Target, a cupin barrel domain protein from Chloroflexota: MADKTGYGKCIHTKDLIRKIPHYGGKSIVAHDGELDADCSIGYHCIAKPMSFDFVHAHKFPEMLCFIGGDPEDITNLGAEIEFTLGGEKHVIKEPAVVSIPGGVKHCPIVFTKVTRPLVFLEISLTRIWKPGRRPPEKKPGTGREKSTVKAGKKPAGKRSKIIGKI

Starting design, a helical minibinder: MSELAKELIKQIKENQKILKEKYGLTDDDIEEIKEDFFDAYPDIDDDEDDTKLFLYMDALERVIRALR

Here is the predicted structure of the unmutated complex.
């Protein structure tokens, strides 16, 4: 059995595999704690038609990469993708990189006509919570903004009430 | 409640249990994670509770993996 070198800890393999109920299968997921970078990476193999129906937005930017599985032709996506971005429906028929600005609503993503397995890679430019990594920062002014977030367990209408209860 | 939502809530509770029992997080730590989640995902469209459940389940998984 071979020990890893000092930088072997930067090489992540099967320990990143996670079962995600919506995909019905396995994905490779890495986060800023594993990457020493302020990002998270999700890697999904798409071998048959499926869809991502979760319409949402977030403050951080995200990149989506649709990567064909044809090693002899980088332009062969092997599928058609219907992607809604900013309320606009787009049809993607070739490998693509999508840049989603923060705050822009996106999804569904619908993979159709899958003739060859492809890779769906997502990169979120954000940090994951962990002890001691709160954003620095209270600029001189008032401390009021934090108390309104912590006051009341039931903010008006904009937060999921189910998540608040659990 | 949809079957997807039930499965997501089950996973959320299991993730919270792992964080508390295996990694020693407190209830206050779990609330901090939840508050950071709400700050990152403002309600631009408030008609998808299943979507927020999925994203919160994923945020907890990301924390678990960062602590292992």
């Amino acid at each position: 059995m071979a020990d890893k070198t000092g930088y072997g800890k930067c090489i992540h393999t099967k320990d990143l595999i996670r079962k995600i109920p919506h995909y019905g299968g396995k994905s490779i997921v890495a986060h800023d704690g594993e990457l020493d970078a302020d990002c998270s990476i999700g890697y999904h193999c798409i071998a048959k038609p499926m869809s991502f129906d979760f319409v949402h937005a977030h403050k951080f930017p995200e990149m989506l990469c649709f990567i064909g599985g044809d090693p002899e032709d980088i332009t062969n996506l092997g599928a058609e993708i219907e992607f809604t971005l900013g309320g606009e429906k787009h049809v993607i028929k070739e490998p693509a990189v999508v840049s989603i600005p923060g705050g822009v609503k996106h999804c569904p993503i619908v993979f159709t006509k899958v003739t060859r397995p492809l890779v769906f890679l997502e990169i979120s430019l954000t940090r994951i919570w962990k002890p001691g990594r709160r954003p620095p920062e209270k600029k001189p002014g008032t401390g009021r903004e934090k108390s309104t977030v912590k006051a009341g367990k039931k903010p008006a209408g904009k937060r999921s009430k189910i998540i608040g209860k659990i | 409640m949809s079957e997807l939502a039930k499965e997501l809530i089950k996973q959320i509770k299991e993730n919270q249990k792992i964080l508390k029992e295996k990694y020693g997080l407190t209830d206050d730590d779990i609330e901090e994670i939840k508050e950071d989640f709400f700050d990152a995902y403002p309600d631009i469209d408030d008609d998808e509770d299943d979507t927020k459940l999925f994203l919160y389940m994923d945020a907890l998984e990301r924390v678990i993996r960062a602590l292992r």

The site includes target loops around His31, Phe54 to Phe60, and Ile128 and Trp129, plus the C-terminal stretch from Arg159 to Ile166. The binder meets it mainly through its second and third helices and the loop between them. Every structure and outcome here is computed, and none is measured in the lab.

The first variant is L25I/V63G. Binder Leu25, in a loop, rests on target Trp129, and Val63, in helix 3, touches target Ile128 and Trp129. From what the model says, the pair likely diminishes binding. No reliable pose emerges. Glycine removes a nonpolar side chain and tends to destabilize helices, a plausible cause that cannot be separated from L25I.

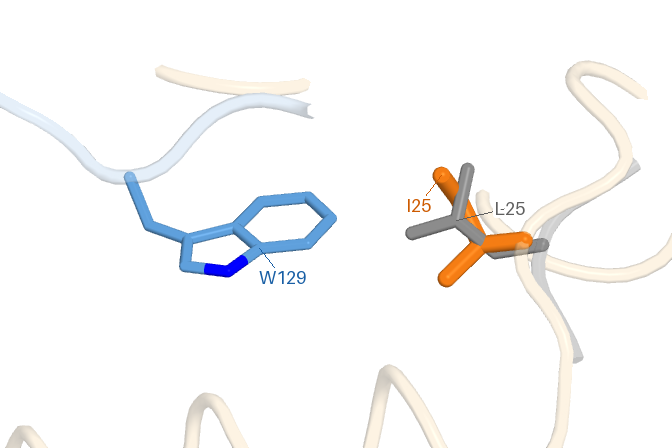
L25I near target Trp129, laid onto the earlier pose, with the old side chain gray, the new one orange and target residues blue. Dashes in these pictures mark polar contacts in a single prediction; the discussion ignores those that don't recur across predictions.

In E32A/K52E, Glu32 in helix 2 starts out hydrogen-bonded to target Trp129 and against Arg134, while Lys52 in helix 3 touches target Ser160. The modeled complex suggests that these edits loosen binding. The binder's placement becomes uncertain. Alanine may cover too little of the tryptophan, or the charge reversal at 52 may be unfavorable.

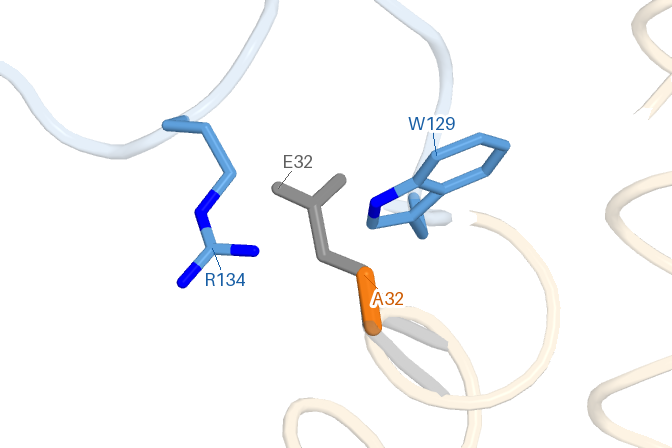
E32A, laid onto the earlier pose, with target Trp129 and Arg134.

I33Y/D43Y changes a helix 2 isoleucine lying on target Trp129 and a loop aspartate that grazes target Gly157. This variant is predicted to bind less tightly than the starting design. Again there is no dependable pose, so crowding by either new ring is only a guess.

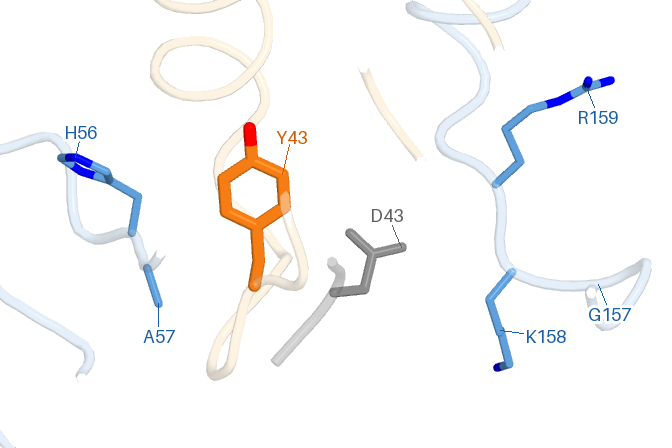
D43Y with target His56, Ala57 and Gly157 to Arg159.

F38Y/A40N alters helix 2, where Phe38 touches target Arg159 and Ile163, and Ala40 touches target Phe60 and forms a backbone hydrogen bond with Lys59. The model says the pair likely enhances binding. Tyr38 retains only Arg159, Asn40 keeps both of alanine's contacts, and binder Pro42 eases off target Lys59. These contacts do not explain the gain. Both edits are carried forward.

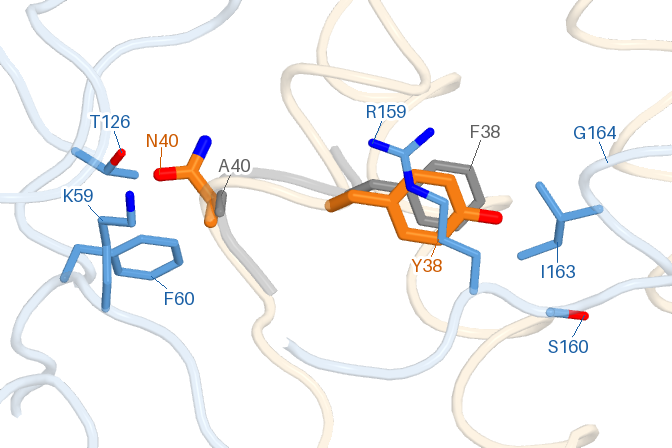
F38Y/A40N with target Lys59, Phe60, Arg159 and Ile163.

Next is Q16L/K34H/Y41L. Gln16 in helix 1 and Lys34 in helix 2 hydrogen-bond to the backbone of target Ile166 and Ile163, respectively, and loop residue Tyr41 lies against target His58 and Phe60. The modeled complex suggests much looser binding than for the best design so far. No pose can be trusted. Leucine offers neither glutamine's hydrogen bond nor tyrosine's flat ring, but any of the three edits could be responsible.

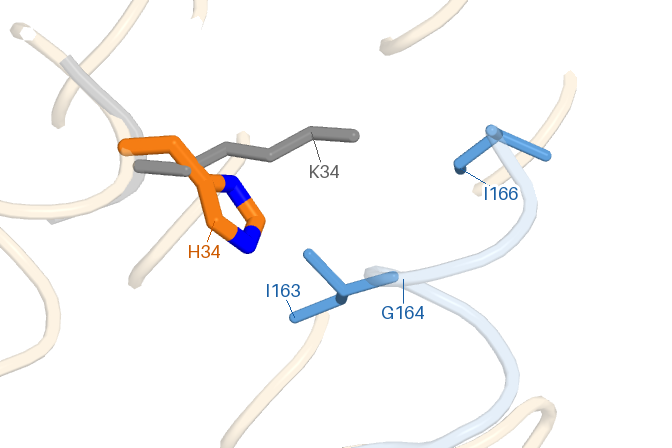
K34H, laid onto the earlier pose, with target Ile163, Gly164 and Ile166.

E35W/F54V replaces Glu35 in helix 2, salt-bridged to target Arg159, and binder Phe54 in helix 3, nestled against target Phe52 and Phe54. The variant is predicted to bind far less tightly, and the model cannot place it with confidence. Valine is probably too small for that aromatic patch, though the salt bridge is removed too.

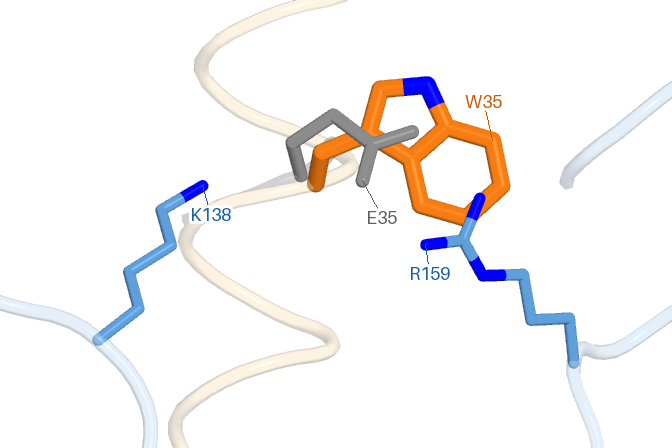
E35W with target Lys138 and Arg159.

P42I/K52Y/D58M edits three residues with little hold on the target. Loop residue Pro42 brushes target Lys59, Lys52 skims target Lys158, Ser160 and Ile163, and Asp58 in helix 3 has no steady partner. From what the model says, the set likely enhances binding. Ile42 touches target Ala57 and Lys59 and forms a backbone hydrogen bond with Ala57, plausibly using the amide hydrogen that proline lacks. Tyr52 lies along target Lys158 to Ser160, hydrogen-bonding to the Lys158 backbone, and Met58 reaches target Ile20. Helix 1 also gains contact with target Pro21. Any of these could contribute, and all three edits are kept.

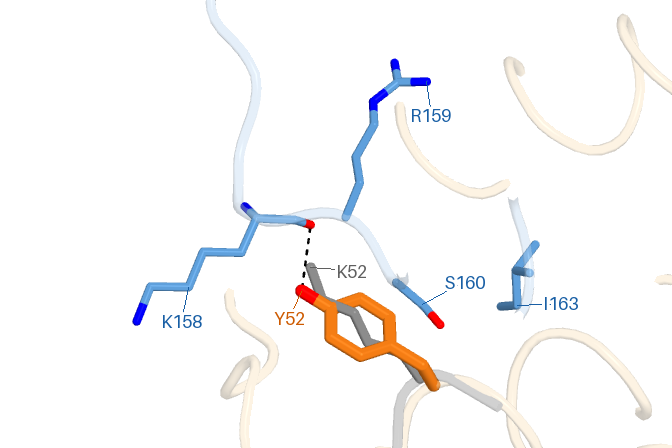
K52Y with target Lys158, Arg159, Ser160 and Ile163.

In D29E/E32I/I42T, helix 2 residues Asp29 and Glu32 both touch target Trp129. Glu32 also hydrogen-bonds to it and pairs with target Arg134, while Ile42 holds target Ala57 and Lys59. The modeled complex suggests essentially unchanged binding. Glu29 and Ile32 stay on Trp129, Ile32 adds target Pro135 and Pro136, and Thr42 keeps the backbone bond. Nonpolar contact may compensate for the polar bonds lost at 32. The edits are not kept.

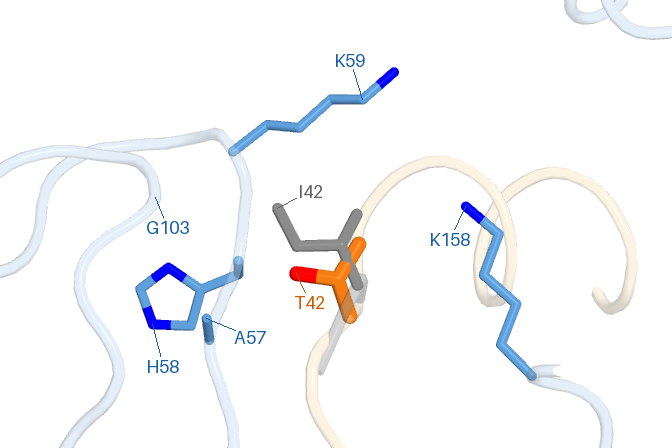
I42T with target Ala57, His58, Lys59 and Gly103.

E32D/I44S shortens the same glutamate and replaces a loop isoleucine resting on target His56. This variant is expected to bind less tightly than the best design so far. Asp32 still touches target Trp129 but loses the hydrogen bond and salt bridge, and Ser44 only skims His56. Unlike Ile32, neither adds nonpolar contact in return, which may explain the loss.

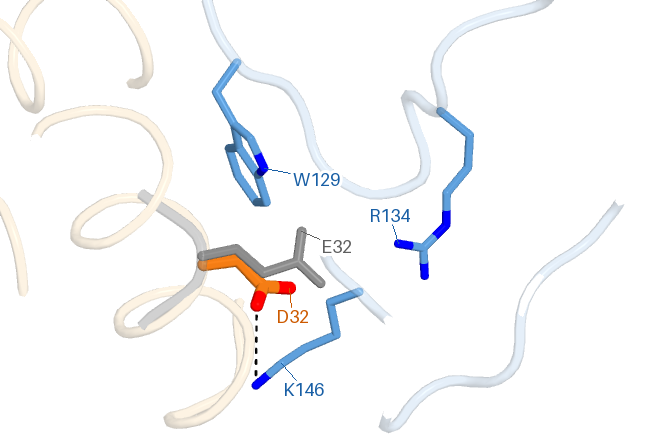
E32D with target Trp129, Arg134 and Lys146.

E35R/Y56E changes Glu35, paired with target Arg159, and Tyr56 in helix 3, which leans on target Ile163. The model says these edits likely diminish binding. The pose shifts, Arg35 merely brushes target Pro155, and Glu56 nearly loses Ile163. A carboxylate suits an isoleucine neighbor poorly, although the broken salt bridge could also matter.

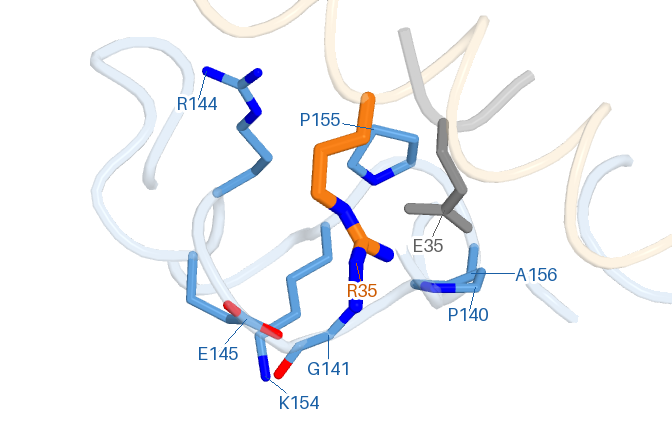
E35R with target Arg144, Glu145, Lys154 and Pro155.

D47W/D49P replaces two aspartates: Asp47, in the loop, has no steady contact, and Asp49, in helix 3, touches target Ile162. The modeled complex suggests much tighter binding than for the best design so far. Trp47 settles on target His56, while Pro49 only grazes target Ile163. Binder Ile42 now also reaches target His58 and Gly103, and Tyr52 lies on Ile163, though Lys34 loses its hydrogen bond there. The indole may anchor the loop, and proline may stiffen the start of the helix, but neither is tested alone. Both edits are carried forward.

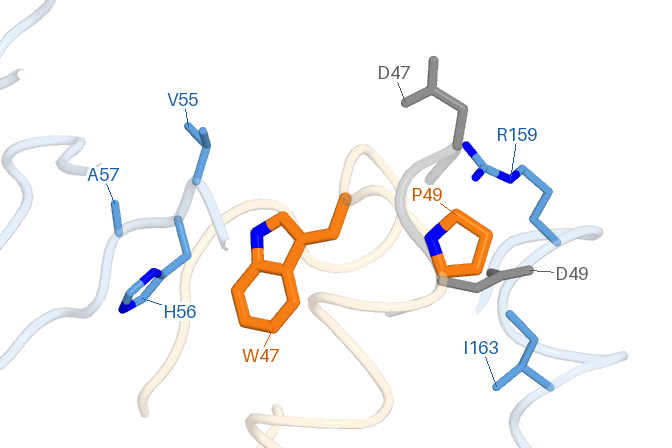
D47W/D49P, with the old binder laid onto the new pose, beside target Val55, His56, Ala57 and Ile163.

In D39L/Y52F/R65L, Asp39 in helix 2 bonds through its backbone to target Lys59, and Tyr52 touches target Ile163. Arg65, in helix 3, lies on target His31, near the like charge of Arg18. The variant is predicted to bind about as tightly as the best design so far. Leu39 and Phe52 preserve the old contacts, so the hydroxyl at 52 seems dispensable. Leu65 fits against target Arg18, Val29 and His31 and adds a backbone hydrogen bond to His31, with no net benefit. The edits are set aside.

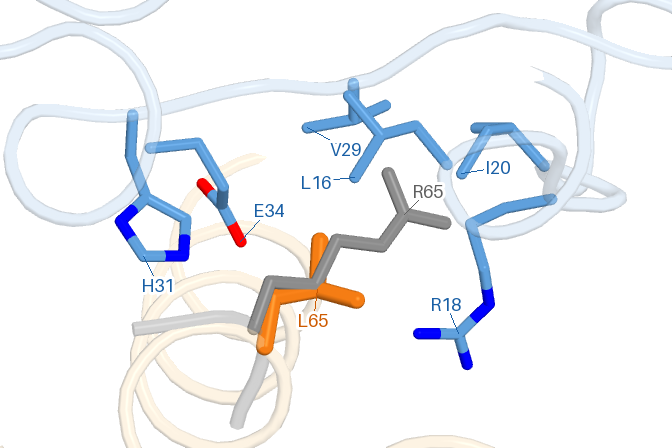
R65L with target Arg18, Val29, His31 and Glu34.

D43V/F54L changes Asp43, which has no steady partner, and binder Phe54, which now touches target Ile20, Phe52 and Phe54. From what the model says, the pair likely diminishes binding greatly. Val43 meets target Lys158, and Leu54 keeps both phenylalanines but loses Ile20. Together with the F54V variant, this suggests that the patch favors an aromatic ring, though both variants carry a second edit.

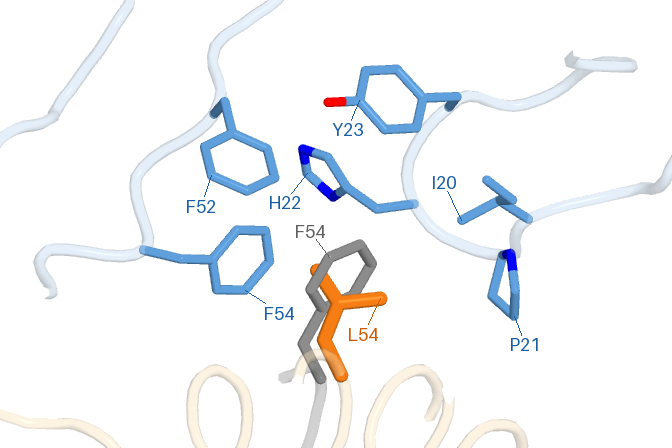
F54L with target Ile20, Pro21, Phe52 and Phe54.

E35D/D39H/P49Y involves Glu35, now without a steady contact, Asp39, backbone-bonded to target Lys59, and Pro49, at the edge of target Ile163. The modeled complex suggests little or no change in binding. Asp35 stays free, His39 keeps the bond, and Tyr49 touches target Ile162. Proline thus appears unnecessary at 49, hinting that Trp47 matters more. None of the three is adopted.

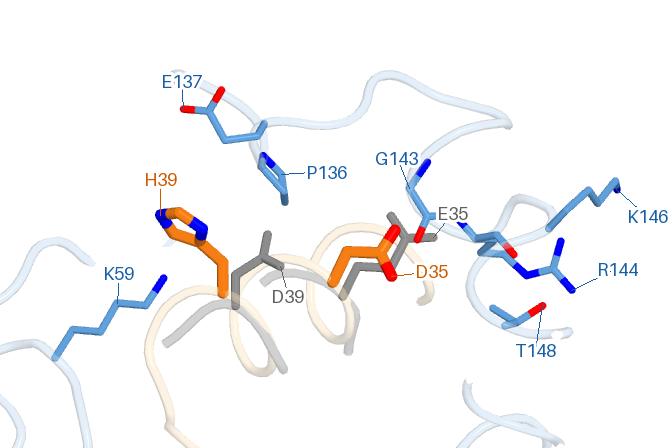
E35D/D39H with target Lys59, Arg144 and Lys146.

Y41M/I42S/R62T changes Tyr41, on target His56, His58 and Phe60; Ile42, on target Ala57 to Lys59 and Gly103; and Arg62 in helix 3, on target His31 and Ile128. This variant is expected to bind less tightly. Met41 retains only His58, and Ser42 only Ala57, with the backbone bond intact. Thr62 keeps both partners and adds a hydrogen bond to His31. Since threonine was tolerated at 42, the lost ring at 41 is the leading suspect.

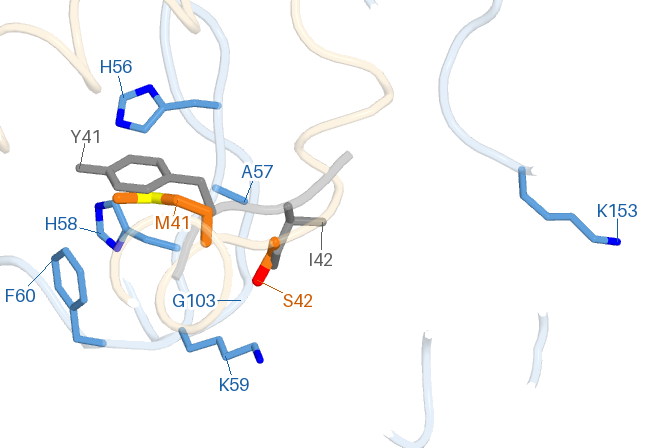
Y41M/I42S with target His56 to Phe60 and Gly103.

In D45N/E61K, loop residue Asp45 just reaches target Ser160, and Glu61 in helix 3 forms a salt bridge with target Arg18. The model says the pair likely diminishes binding. Asn45 touches target Pro155, while Lys61 loses Arg18, and binder Arg68 ends up near that arginine. Trading a salt bridge for like charges is the probable cause.

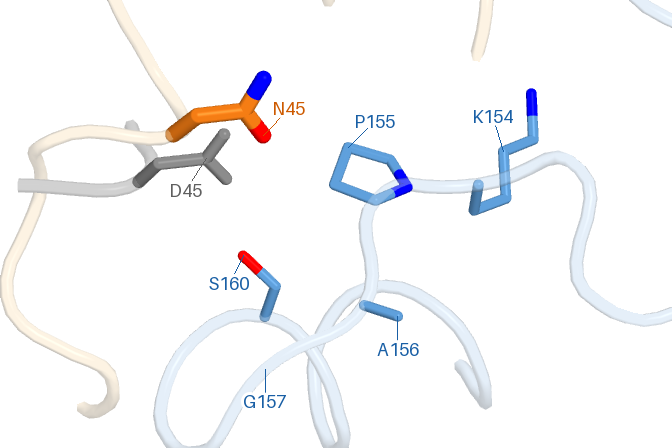
D45N with target Lys154, Pro155, Gly157 and Ser160.

E35R/D36Q changes the unpartnered Glu35 and its helix 2 neighbor Asp36, which touches target Trp129. The modeled complex suggests that binding stays about the same. Arg35 finds no partner, and Gln36 keeps Trp129 and hydrogen-bonds to the backbone of target Lys130, while binder Leu25 and Asp29 slip off Trp129. Tolerance of Arg35 points toward Y56E in the earlier loss, though the surrounding design has changed. The pair is not kept.

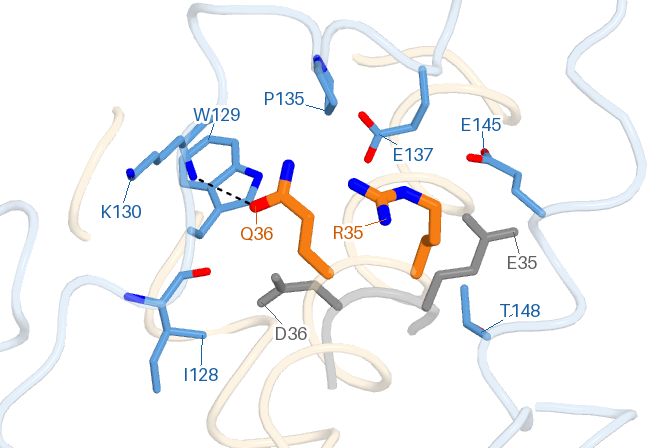
E35R/D36Q with target Ile128, Trp129, Lys130 and Glu145.

K13V/Q16Y edits helix 1, where Lys13 has no steady contact and Gln16 hydrogen-bonds to the backbone of target Ile166. The variant is predicted to bind about as tightly as the best design so far. Val13 stays clear of the target, and Tyr16 keeps the bond and leans on Ile166, apparently a fair substitute for glutamine. Neither edit is adopted.

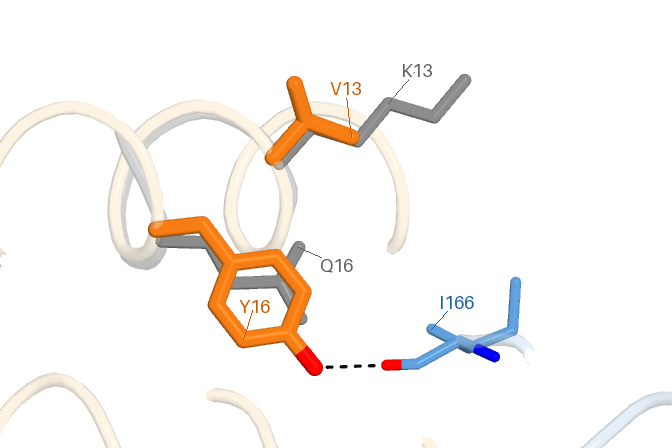
K13V/Q16Y with target Ile166.

D39A/D43S replaces Asp39, with its backbone bond to target Lys59, and the unpartnered Asp43. From what the model says, the pair likely has no real effect on binding, and it is not kept. Ala39 preserves the bond, as leucine and histidine did, and Ser43 stays free. Neither carboxylate seems needed.

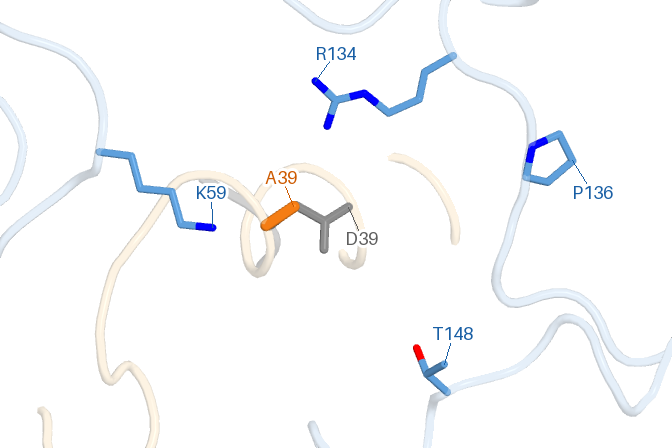
D39A with target Lys59, Arg134, Pro136 and Thr148.

The best design overall carries F38Y/A40N/P42I/D47W/D49P/K52Y/D58M. Its interface is modeled with confidence, and it is predicted to bind far better than the start.

Final design: MSELAKELIKQIKENQKILKEKYGLTDDDIEEIKEDFYDNYIDIDDWEPDTYLFLYMMALERVIRALR

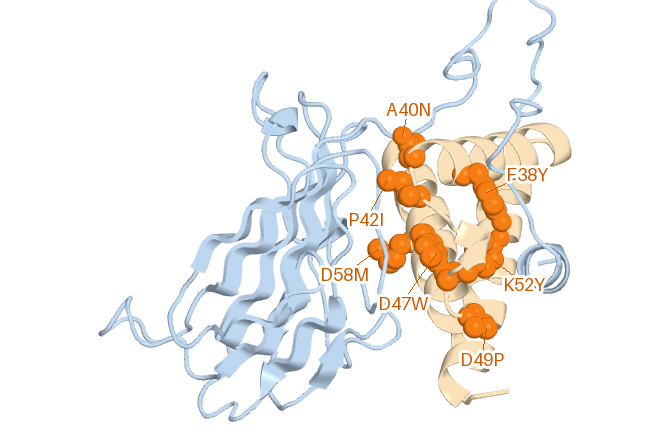
The final complex, with the target pale blue, the binder pale orange and side chains that differ from the start as orange spheres.

The predictions favor a binder loop fitted closely to target His56 through Phe60, with aromatic rings at binder positions 41 and 47 and backbone hydrogen bonds from 39, 40 and 42. The side chain at 39 can vary widely, while 42 does well with isoleucine or threonine. In helix 3, they favor phenylalanine at 54 against target Ile20, Phe52 and Phe54, methionine at 58 on Ile20, an aromatic ring at 52 beside Ile163, and glutamate at 61 opposite Arg18. Target Trp129 is covered by binder positions 25, 29, 32, 33, 36 and 63, with glutamate or isoleucine acceptable at 32.

The predictions disfavor aliphatic replacements at 41 and 54, short side chains at 32, glycine at 63, acids at 52 or 56, and a positive charge at 61. Because every variant combines edits, these preferences remain inferences, best supported where they recur, as at binder positions 41 and 54.